The target is a peptide-methionine (R)-S-oxide reductase from flowering plants (Mesangiospermae), or possibly one domain of it.

Target sequence: MAAAAATGSVQKGEEEWRAVLSPEQFRILRQKGTEYPGTGEYVDFNKEGIYGCAGCKTPLYKSTTKFNAGCGWPAFFDGIPGAITRTVDPDGRRIEINCAACGGHLGHVFKGEGFGTPTDERHCVNSVSLKFSPAEPSL

Starting minibinder: MKISEKIYKRVMRNMKVTLEMLKFSDEELYRRMKKAYNFFKKHGKDAFPEEFAEELEKNEGSQRAFSKVLVRLVDKYFQ

Nothing here has been tested at the bench: every structure and every effect on binding is a model's prediction.

We begin with Q to E at position 63, in the binder's fourth helix. The glutamine hydrogen-bonds to the backbone of target V43, A69, G70 and C71. When this substitution is introduced, predicted binding declines. Glutamate keeps the bonds to A69 and G70 but loses the others, and binder E20 loses its salt bridge to target R93. Giving up the amide's hydrogen-bond donor may be costly in this setting, so the starting design remains the current lead.

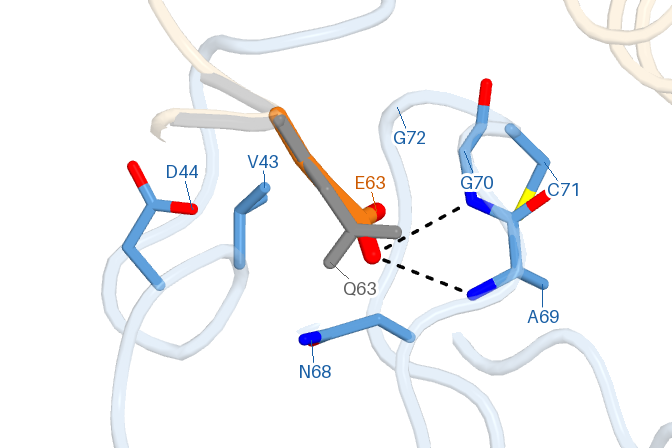
Q to E at position 63, with the old side chain in gray, the new one in orange, and target residues including V43, D44 and A69 to G72 in blue. Here and below, any dashes link polar atoms that lie close in one sampled model; some don't hold up in repeat predictions, and the text doesn't count them.

Round two combines Q to L at position 63 with R to Y at position 64. Beside the glutamine, the arginine bonds to the backbone of target T39 and G40 and leans on V43. The variant is predicted to perform far worse than the current lead, and no reliable bound structure emerges. Stripping backbone-binding groups from both neighbors probably loosens this helix's grip, though we cannot divide the blame.

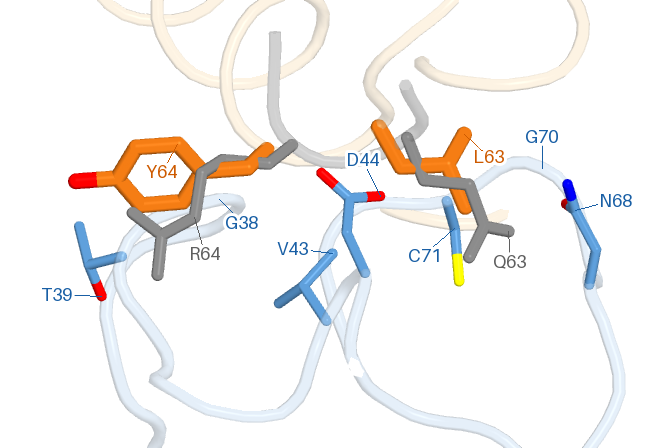
Q to L at position 63 and R to Y at position 64, near target T39, V43, D44 and G70.

Next come N to D at position 14 and S to L at position 62. The asparagine, in the first helix, bonds to the backbone of target G70, and the loop serine bonds to target D44. The prediction is a large impairment, again with no dependable placement. Neither new side chain can donate a hydrogen bond, which may explain it.

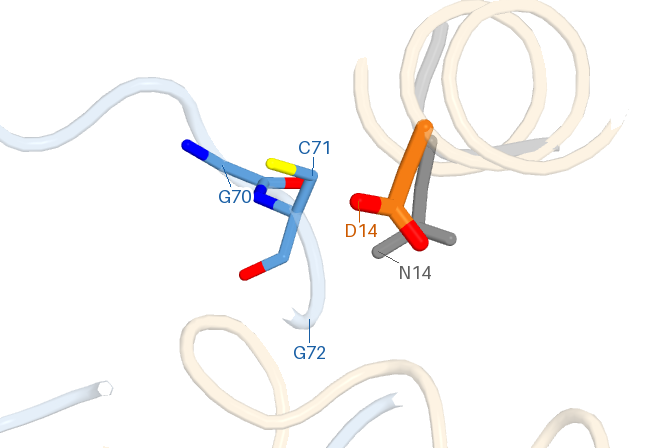
N to D at position 14, laid onto the earlier design's pose beside target G70, C71 and G72.

Round four brings E to K at position 20 and D to M at position 26. The glutamate pairs with target R93 and touches F110, while the aspartate only grazes target Y36. With these substitutions, predicted binding improves. Lysine keeps F110 and finds a new salt-bridge partner in target E113, and methionine lies across target T34, E35 and Y36. Either the new charge pair or the added nonpolar surface could be responsible. Both carry forward into the current lead.

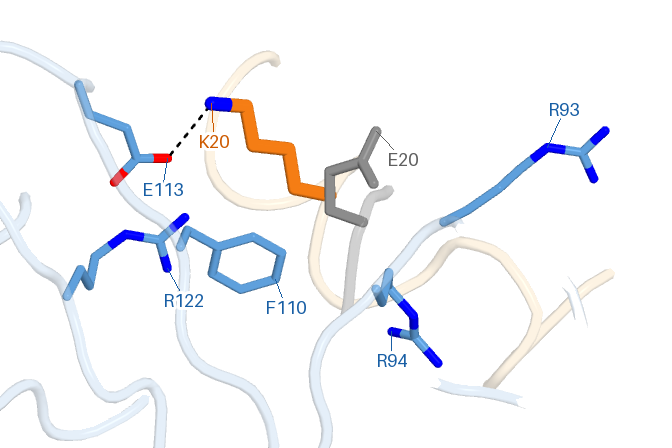
E to K at position 20, among target R93, R94, F110, E113 and R122.

Now take M to F at position 21 and D to S at position 75. The methionine nestles against target T34, W73 and C124, and the aspartate skims target Y36. In the model, this variant performs far worse than the current lead. Phenylalanine actually reaches further, to target G107, H108 and F110, while serine makes no lasting contact. Binder K23, however, loses its backbone bond to target R94. Perhaps the rigid ring crowds a site that suits a flexible chain.

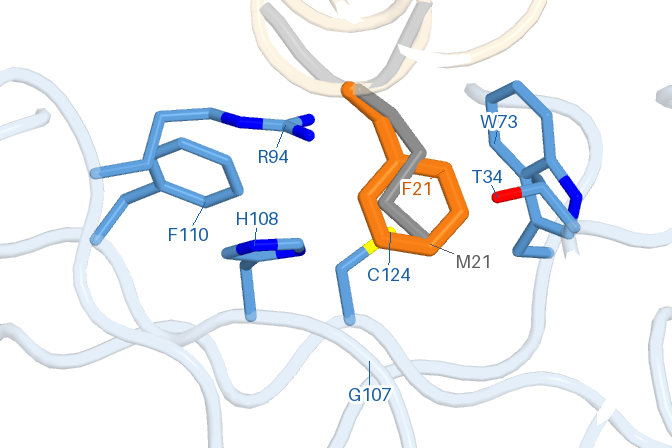
M to F at position 21, surrounded by target T34, W73, H108, F110 and C124.

Round six pairs L to V at position 29 with V to F at position 71. The leucine rests on target Y36 and P37, and the valine on Y36. A large impairment is predicted. The shorter residue 29 no longer reaches P37, the new ring trades Y36 for P37, and binder S25 loses its bond to target T34. This patch seems sensitive to side-chain size.

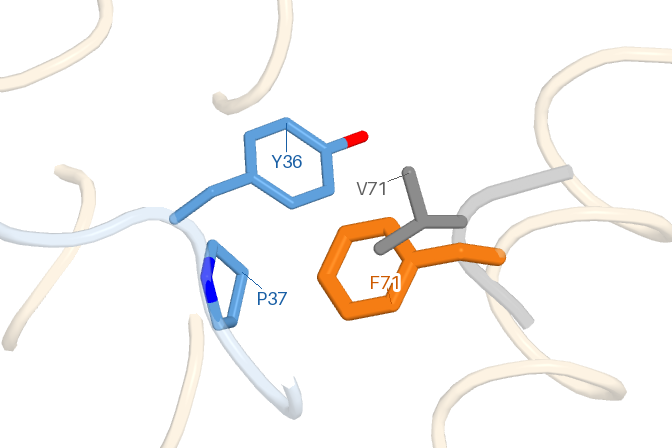
V to F at position 71, next to target Y36 and P37.

We turn to L to I at position 22 and K to Y at position 68, which contact target W73 and G38, respectively. When both are introduced, predicted binding holds steady. Isoleucine still meets W73, and tyrosine has no stable partner. A similar hydrophobe apparently serves at 22, and the lysine's contact looks dispensable. The current lead stays.

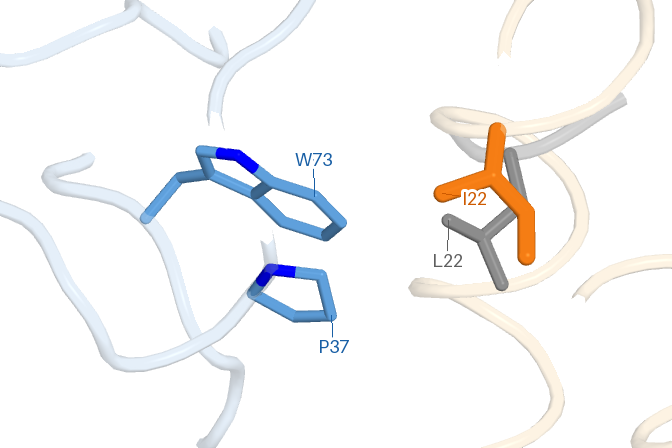
L to I at position 22, beside target P37 and W73.

Round eight makes V to E at position 17 and K to L at position 68. The valine sits against target C71 and R122, and the lysine against G38. The variant is expected to perform far worse than the current lead, and the model cannot settle on a complex. Since position 68 just tolerated tyrosine, suspicion falls on burying a charge at 17, even with an arginine nearby.

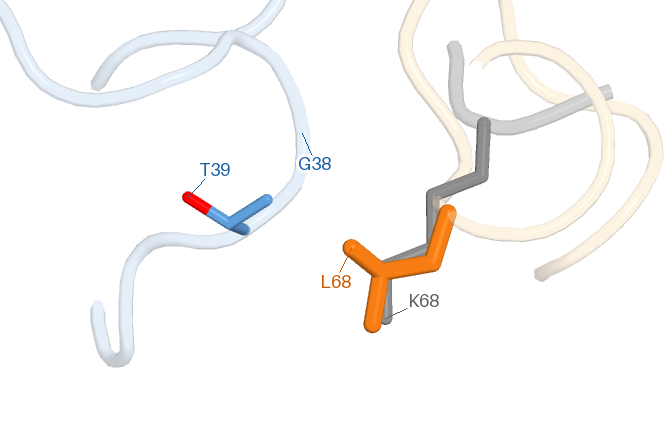
K to L at position 68, near target G38 and T39.

Next is S to P at position 25, where the binder's loop serine hydrogen-bonds to target T34 and R94. The computed result is an impairment. Proline touches T34 but makes neither bond. Losing the hydroxyl and stiffening the loop are both plausible costs.

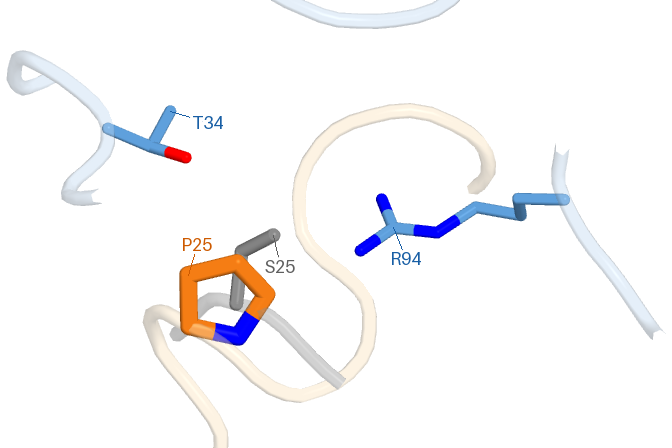
S to P at position 25, with target T34 and R94.

Round ten returns to the asparagine that bonds to the backbone of target G70, with N to F at position 14. With this substitution alone, predicted binding declines sharply, and no trustworthy pose remains. A large ring with no hydrogen-bonding group probably cannot fit so close to the target's main chain.

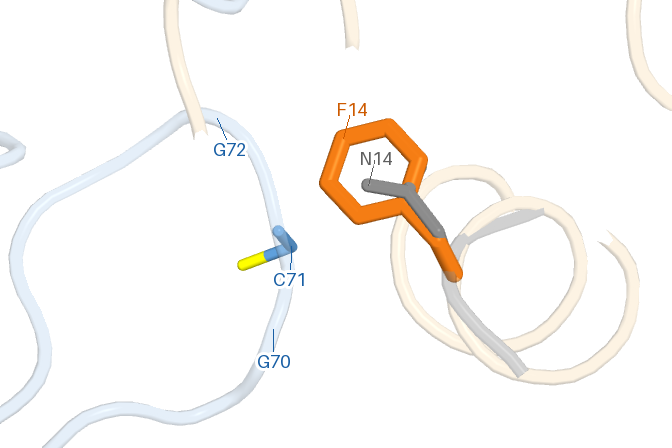
N to F at position 14, superimposed on the earlier design's pose near target G70, C71 and G72.

Now we combine S to D at position 62 with Q to L at position 63. The serine bonds to target D44, and the glutamine contacts target N68, G70 and C71. The variant is predicted to perform on par with the current lead and is not kept. Aspartate puts a like charge near D44, while leucine settles against V43, G70 and C71 and retains the main-chain bond to D44. Nonpolar contact may offset the lost polar bonds. In hindsight, the arginine replacement looks the likelier culprit in round two.

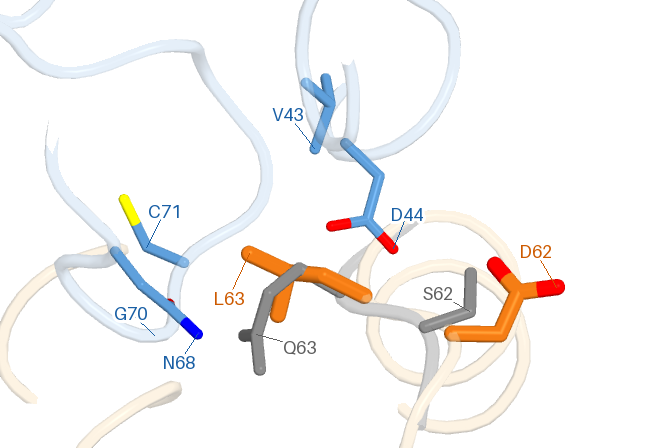
S to D at position 62 and Q to L at position 63, facing target V43, D44, G70 and C71.

Round twelve joins V to L at position 17 with Q to E at position 63. The valine touches target C71 and R122, and the glutamine lies along target N68, G70 and C71. The prediction is an improvement, and this becomes the current lead. Leucine extends to target F115, and binder T18 picks up target P37. Glutamate bonds to the G70 backbone but sits near the like-charged D44. Because glutamate alone hurt earlier, leucine is the tempting explanation, but the background has changed too.

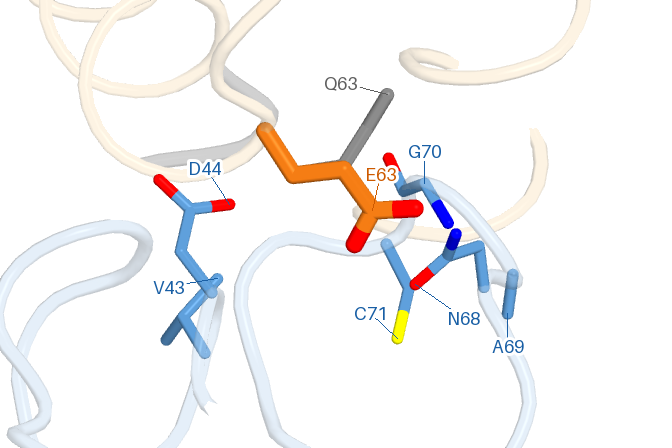
Q to E at position 63, alongside target D44, N68, G70 and C71.

Then come L to A at position 17 and K to R at position 68. The leucine contacts target C71, F115 and R122, and the lysine G38 and T39. When these enter the current lead, predicted binding holds steady, and neither is retained. Alanine loses F115 but keeps C71 and makes a main-chain bond to R122, while arginine keeps G38. So the F115 contact may not be essential, and nonpolar character may matter more than size at 17.

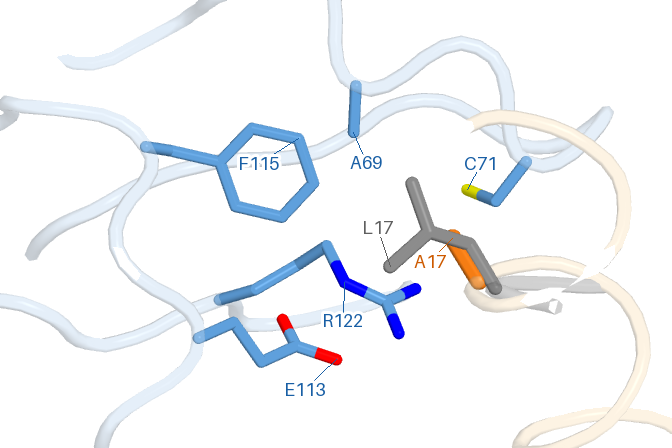
L to A at position 17, near target C71, F115 and R122.

Round fourteen tries N to S at position 14 and S to Q at position 25. The asparagine both touches and bonds to target G70, and the serine bonds to target R94. By prediction, the variant performs worse than the current lead. The new serine keeps the G70 bond but loses the snug contact, and glutamine abandons R94 for T34 and the backbone of target K32. Being polar is apparently not enough, and length may matter at either site.

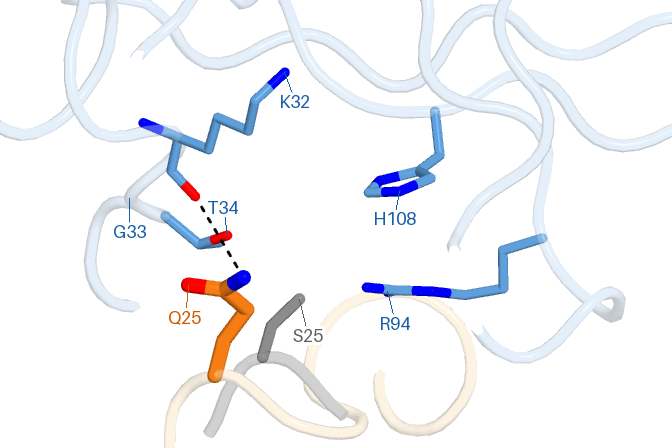
S to Q at position 25, among target K32, T34 and R94.

Consider M to V at position 21 and L to W at position 22. Both original residues press on target W73, with the methionine also reaching C124 and the leucine P37. The model predicts a large impairment and finds no convincing bound arrangement. Shortening one side chain while enlarging its neighbor probably spoils the fit around W73.

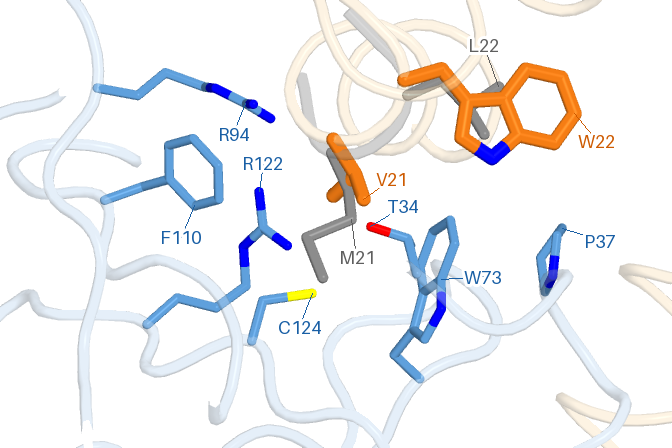
M to V at position 21 and L to W at position 22, around target P37, W73 and C124.

Round sixteen makes E to M at position 63 and K to A at position 68. The glutamate contacts target D44, N68 and G70, and the lysine G38 and T39. With this pair, predicted binding holds steady, so the current lead stands. Methionine touches G70 and keeps the main-chain bond to D44, while alanine has no persistent contact. Relief of charge repulsion may balance the contacts lost.

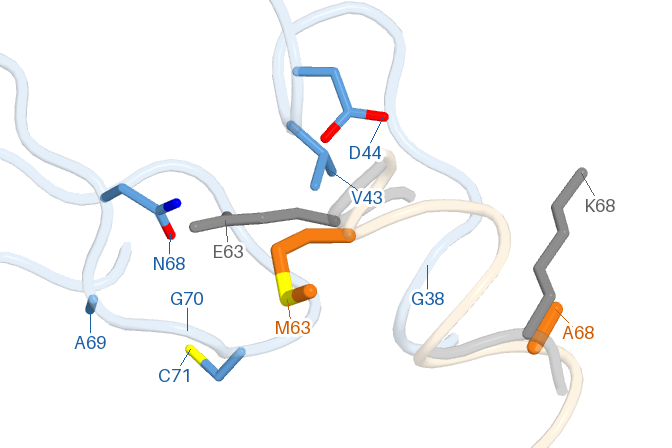
E to M at position 63 and K to A at position 68, near target G38, D44, N68 and G70.

Round seventeen is V to A at position 11, a first-helix residue with no steady target contact. The variant is predicted to perform better than the current lead and replaces it. Alanine makes no steady contact either, but elsewhere binder S67 bonds to the backbone of target G72, and binder E63 and R64 meet target G70 and T39. Direct contacts do not explain the gain, though alanine may favor the helix or let it settle differently.

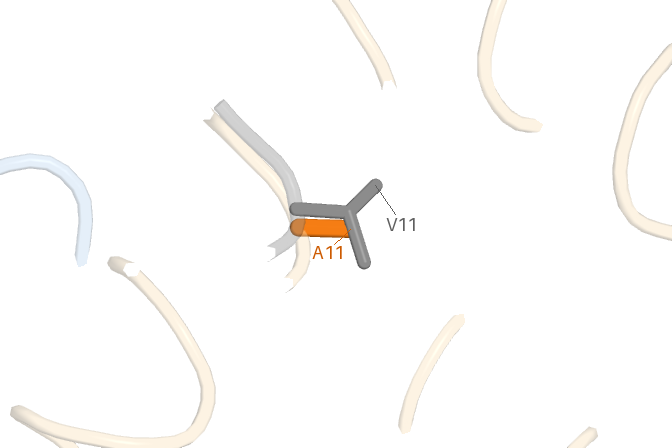
V to A at position 11, with no target residue close enough to be drawn.

That variant is the best overall. It carries A11, L17, K20, M26 and E63, and is predicted to bind far better than the start, with a confidently modelled interface.

Final minibinder: MKISEKIYKRAMRNMKLTLKMLKFSMEELYRRMKKAYNFFKKHGKDAFPEEFAEELEKNEGSERAFSKVLVRLVDKYFQ

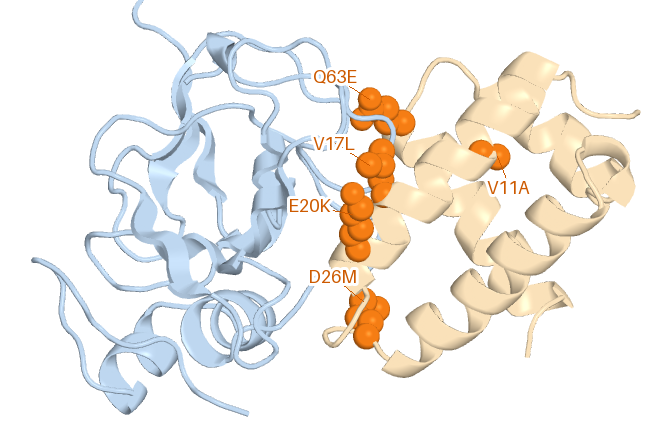
The whole final complex, with the target in pale blue, the binder in pale orange and the side chains that differ from the start as orange spheres.

So what does this target want? The predictions favor nonpolar side chains of the right shape: a small or medium one at binder position 17 against target C71, methionine at 21 and leucine or isoleucine at 22 around target W73, and L29 and V71 over target Y36 and P37. They favor binder K20, paired with target E113, together with M26 along target T34 to P37. They also favor keeping well-fitted hydrogen bonders, with binder N14 at the backbone of target G70, S25 at target T34 and R94, and R64 at the backbone of target T39 and G40.

Away from the interface, alanine is preferred at 11. Position 68 is permissive, and 63 accepts several side chains depending on context, its main chain holding target D44 in every well-defined pose. The predictions argue against a ring at 14 and proline at 25. Less firmly, since these came in pairs, they discourage acids at 14 and 17 and bulky aromatics at 21, 22, 64 and 71.